The starting design is a 94-residue helical minibinder set against an archaeal PadR family transcriptional regulator.

Target sequence: MSPQIKSINPLRRFQKSSILIHILYHASKEPFYGSWLKNELNINDYNISDGTLYPWLNRLTSSGFLSLEKRNVEGKIRKYYSITEMGKTHFEKIKEYLKELYNEVIE

Starting design: SLARERRRLFRRLSDRLSPEDFASALEFAARTSSDPLVRRQAASLARDLRAAIEAGDEDEEEELALLAEGFLDYLAISGDSPFMERAEEIAEAQ

The binder's fourth helix supplies most of the interface. Its L64, L66, L67, F71 and Y74 cover a largely nonpolar surface that includes the target's L20, W56, L60, F65 and M86, while E60 and D73 form salt bridges with target R59 and K93. The third helix lies alongside, against target R59, S62 and S63. All structures and outcomes here are computed predictions that no experiment has tested. Each candidate is compared with its parent, the best design at that point.

### D48S and Y74L

Together, D48S and Y74L are predicted to weaken binding greatly. In the parent, D48 pairs with target R59, and Y74 rests on target E85, M86 and T89. Serine lacks the charge and leucine the broad ring, so either loss could matter.

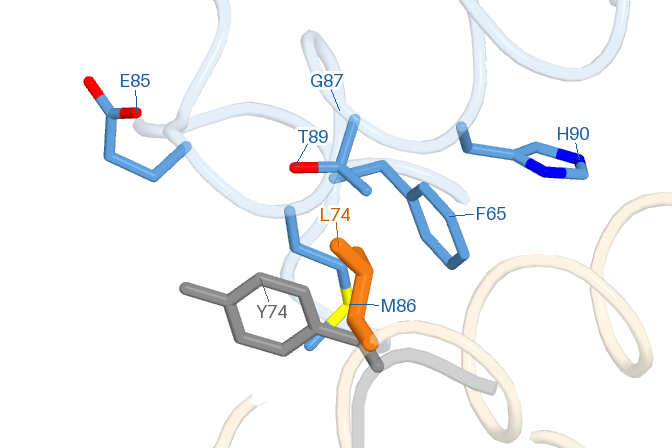
Y74L is overlaid on the parent's pose near target E85, M86 and T89, with the old side chain gray, the new one orange and target residues blue. Each close-up shows one of several predicted models, with close polar atoms joined by dashes; a bond that most other predictions lack is treated as absent in the text.

### R7G, R11M and G70N

With R7G, R11M and G70N, the modelled interaction gets much weaker. Binder R7 has no steady contact, and replacing R11 removes a like charge near target K93, which ought to help. Glycine may destabilize the first helix, or asparagine may crowd the spot where G70 grazes target F65 and H90.

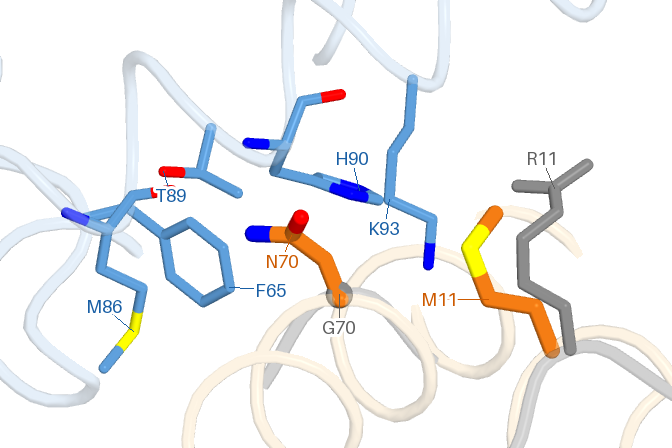
R11M and G70N are superimposed on the parent's pose beside target F65, H90 and K93.

### L64V and L66M

The candidate carrying L64V and L66M is expected to be a far weaker binder. The parent's L64 lies against target W56 and R59, and its L66 against target L20, H90 and I94. Both replacements remain nonpolar, which suggests a problem of shape, such as valine's shorter reach.

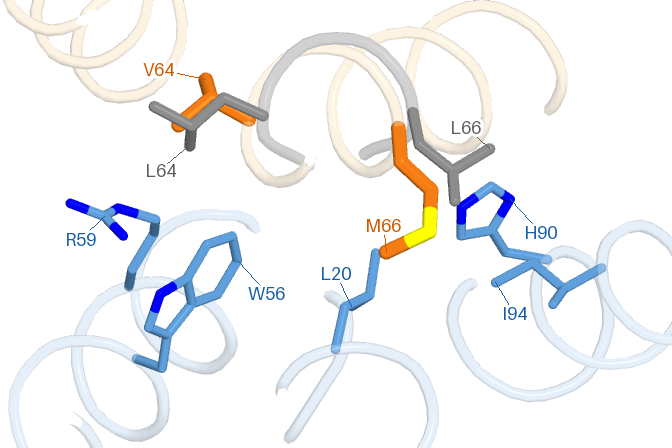
L64V and L66M are placed on the parent's pose among target L20, W56, R59 and H90.

### D59E, E63M and F71H

Combining D59E, E63M and F71H in the fourth helix is predicted to strengthen binding. The longer E59 reaches a salt bridge with target R13. M63 gives up glutamate's hydrogen bonds to target S18 and the backbone of I19 and L20, but stays against W56, perhaps sparing the cost of burying a charge. H71 keeps the ring contacts with target F65 and M86. All three carry forward, their separate contributions unknown.

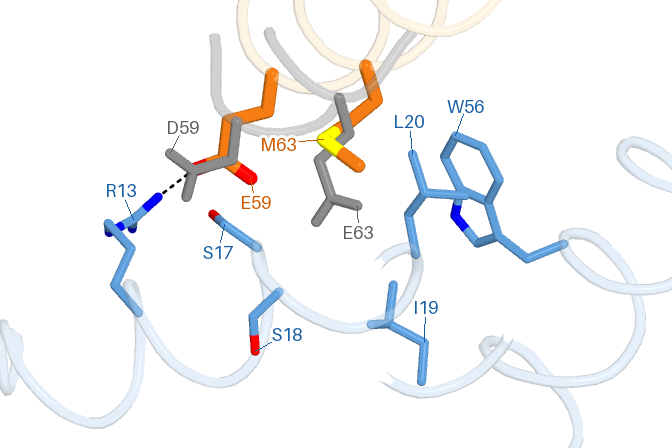
E63M and D59E appear with target R13, S18, L20 and W56.

### L67D and G70M

L67D with G70M makes the modelled interaction much weaker, leaving no reliable placement on the target. Binder L67 sits among target L20, W56, R59, L60 and F65, where aspartate would probably bury a charge. Methionine also adds bulk at position 70, where there may be little room.

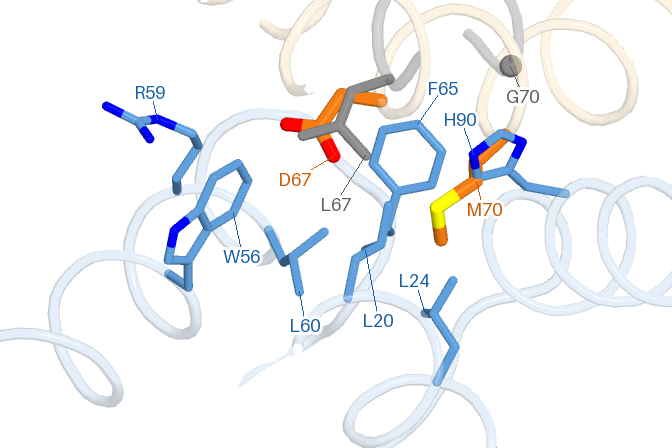
L67D and G70M are overlaid on the parent's pose near target L20, L60, F65 and H90.

### L45F and E69F

The pair L45F and E69F is predicted to weaken binding sharply. In the parent, L45 touches target S63 and E69 forms a salt bridge with target K93. Phenylalanine cannot keep that bridge and may be too large at position 45.

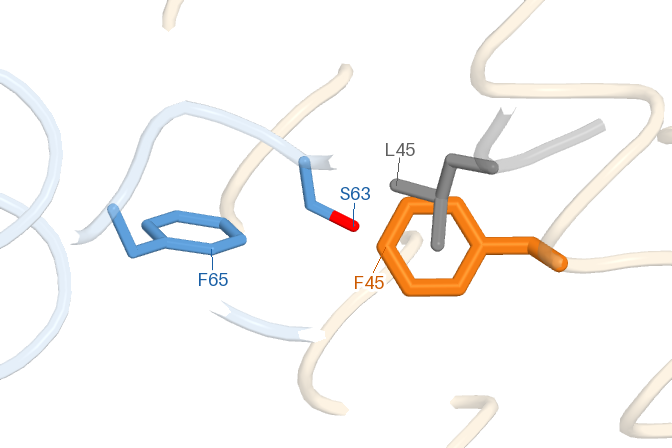
L45F is shown beside target S63 and F65.

### L37E and L66G

L37E and L66G give what is expected to be a stronger binder, which becomes the parent. Position 37, in the third helix, has no steady target contact before or after. Where L66 lay against target L20 and H90, glycine only brushes H90, and binder L64 and L67 also lose some packing. These contacts do not explain the gain.

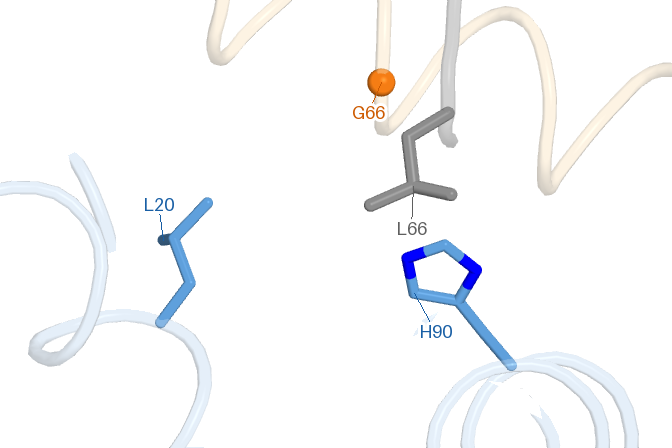
L66G is shown with target L20 and H90.

### Q41L and L67S

The modelled interaction gets far weaker with Q41L and L67S. Binder Q41 meets target S63 and G64, while L67 nestles against target L20, L60 and F65. A small polar serine would probably leave that nonpolar patch poorly covered, although Q41L may share responsibility.

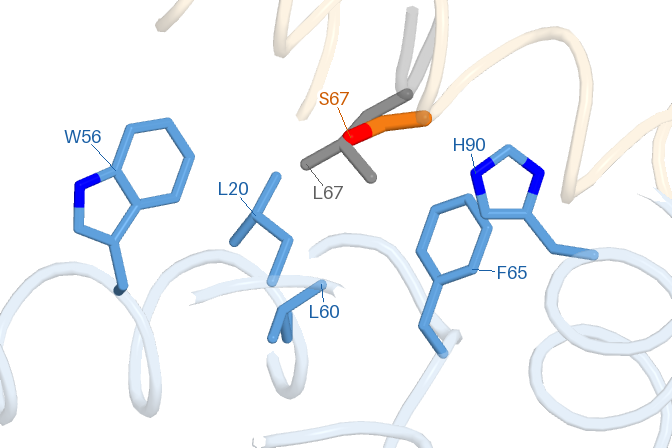
L67S is set on the parent's pose amid target L20, L60 and F65.

### S44E, L45D and I77L

S44E, L45D and I77L are predicted to weaken binding severely. The parent's S44 hydrogen-bonds to target S62, its L45 contacts target S63, and its I77 only skims target T89. Adjacent acidic side chains may be hard to accommodate where the third helix approaches the target so closely.

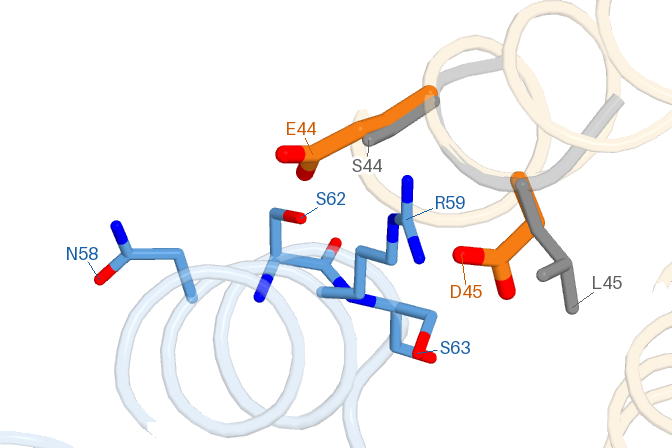
S44E and L45D are superimposed on the parent's pose near target R59, S62 and S63.

### E59D, E62D and M63L

A candidate with E59D, E62D and M63L is expected to be a much weaker binder. In this parent, E59 pairs with target K16, E62 pairs with target R13, and M63 fits against target S17, L20 and W56. The aspartates keep the charge but may fall short of their partners, and branched leucine may fit less well than flexible methionine.

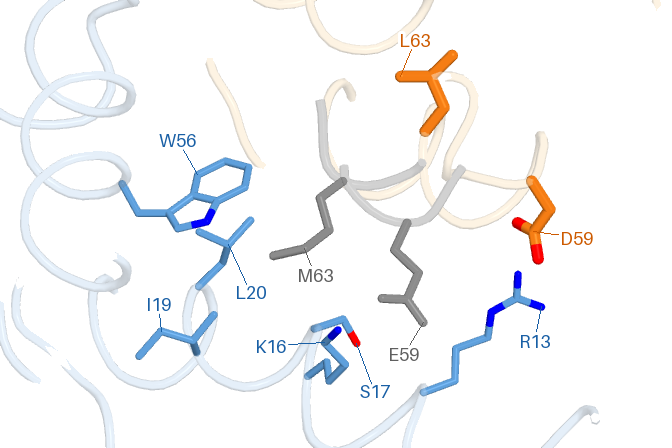
M63L and E59D are placed on the parent's pose by target K16, S17, L20 and W56.

### E59D, M63E and H71F

Restoring starting residues through E59D, M63E and H71F makes the modelled interaction far weaker. The replacements shorten the acid paired with target K16, return a charge beside target L20 and W56, and remove the hydrogen bond that H71 makes to the backbone of target S63. The result agrees with the earlier gain from the opposite replacements.

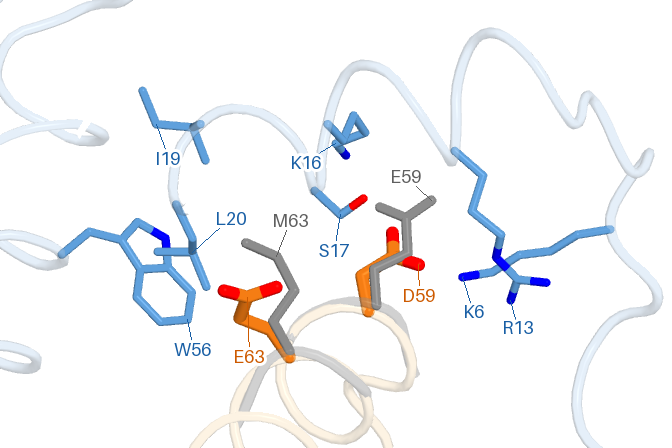
M63E and E59D are overlaid on the parent's pose near target R13, K16, L20 and W56.

### R31G, D48I and H71F

R31G, D48I and H71F are together predicted to weaken binding. I48 touches target R59 but loses the salt bridge, and F71 still meets target F65 and M86 but loses the hydrogen bond to target S63. Binder position 31 has no steady contact either way. The lost polar interactions are a plausible cause, though glycine could also loosen the second helix.

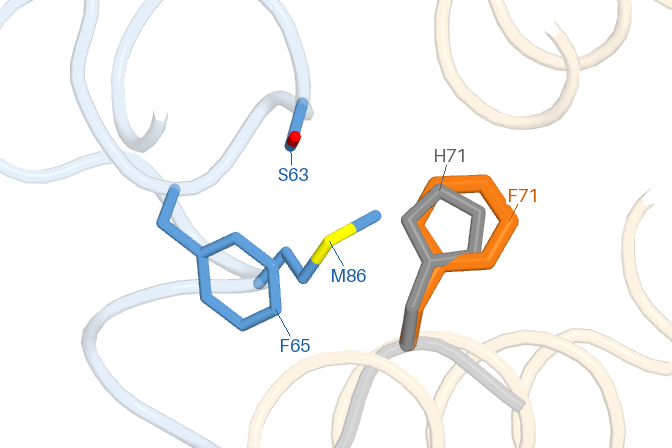
H71F appears beside target S63, F65 and M86.

### L9E and E69M

With L9E and E69M, predicted binding is essentially unchanged, and the parent is retained. Neither position has a steady target contact in this parent or in the candidate. Binder M63 loses its contact with target S17 at no evident cost.

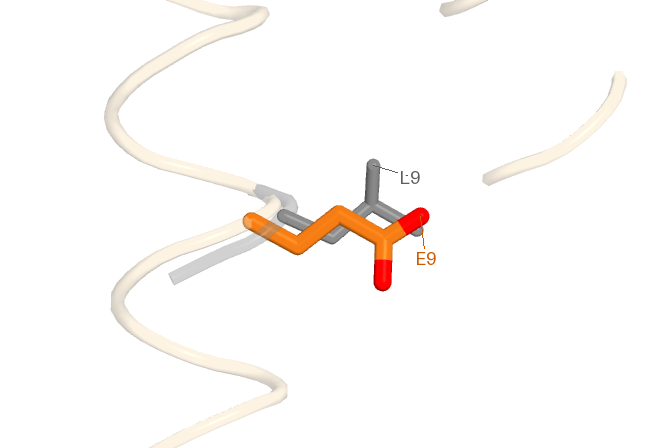
L9E is shown with no target residue near enough to draw.

### L45Y and L67M

L45Y and L67M are expected to produce a far weaker binder. Tyrosine brings a large ring to the contact with target S63, while methionine alters the shape presented to target L20, L60 and F65. Hydrophobic character alone seems insufficient for at least one of these positions.

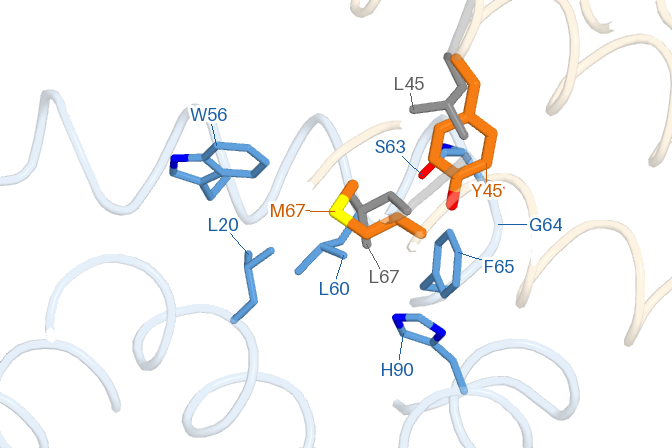
L67M and L45Y are set on the parent's pose among target L20, L60, S63 and F65.

### A25V and E88R

The modelled interaction gets stronger with A25V and E88R, and both carry forward. They lie in the binder's second and fifth helices, without steady target contacts before or after. An effect on the binder's own fold or charge is possible, but the interface offers no explanation.

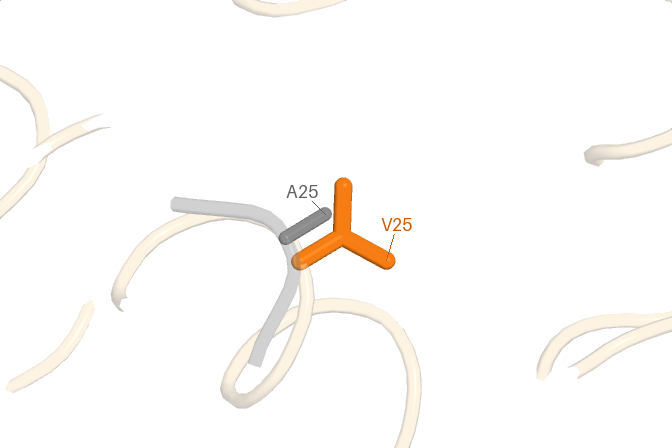
A25V is shown without target residues, none being close enough to draw.

### Q41I, L45R and E59D

Q41I, L45R and E59D are predicted to weaken binding greatly. The first two put a branched side chain and a long charged one where Q41 and L45 meet target S63, and the third shortens the partner of target K16. Any of them could disturb the fit.

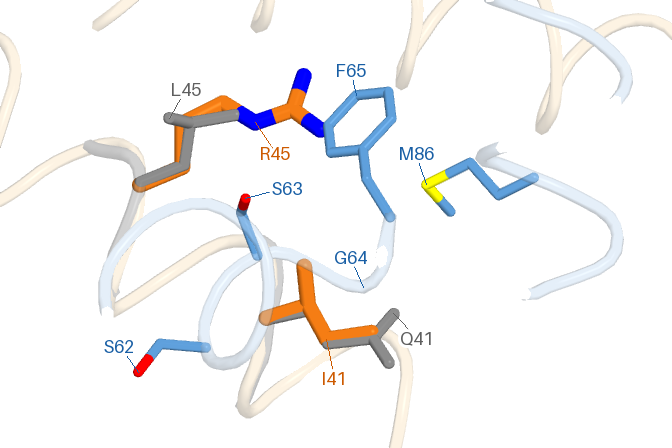
Q41I and L45R are superimposed on the parent's pose near target S62, S63, G64 and F65.

### The resulting design

The best design is the A25V and E88R candidate, which also inherits L37E, D59E, E63M, L66G and F71H. It is expected to be a far stronger binder than the starting design, and its interface is modelled with confidence.

Final sequence: SLARERRRLFRRLSDRLSPEDFASVLEFAARTSSDPEVRRQAASLARDLRAAIEAGDEEEEEMLAGLAEGHLDYLAISGDSPFMERAREIAEAQ

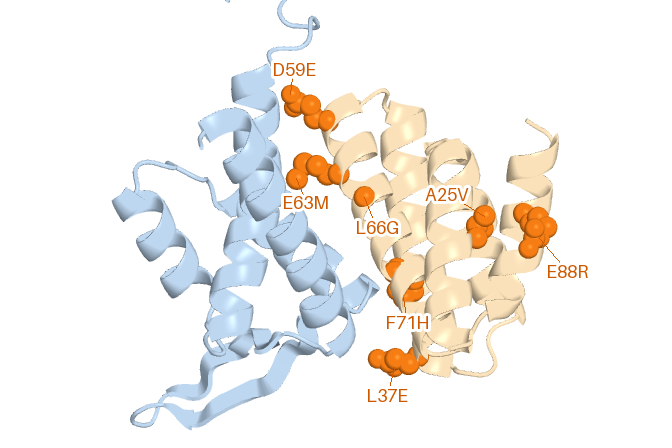
The final complex shows the target in pale blue and the binder in pale orange, with side chains that differ from the start as orange spheres.

The predictions favor a fourth helix with a closely fitted, mostly nonpolar center: M63 and L64 on target W56, L67 against target L20, L60 and F65, and the rings of H71 and Y74 around target M86. Position 66 needs no large side chain. Acidic residues suit the edges, with E58 and E62 facing target R13, E59 facing target K16, E60 facing target R59 and D73 facing target K93. On the third helix, Q41, S44 and L45 suit the target stretch from S62 to G64.

Because every candidate combines replacements, preferences at single positions remain inferences. With that caution, the predictions argue against replacing the binder's L67 or L45, enlarging G70, or shortening the glutamates that reach target R13 and K16.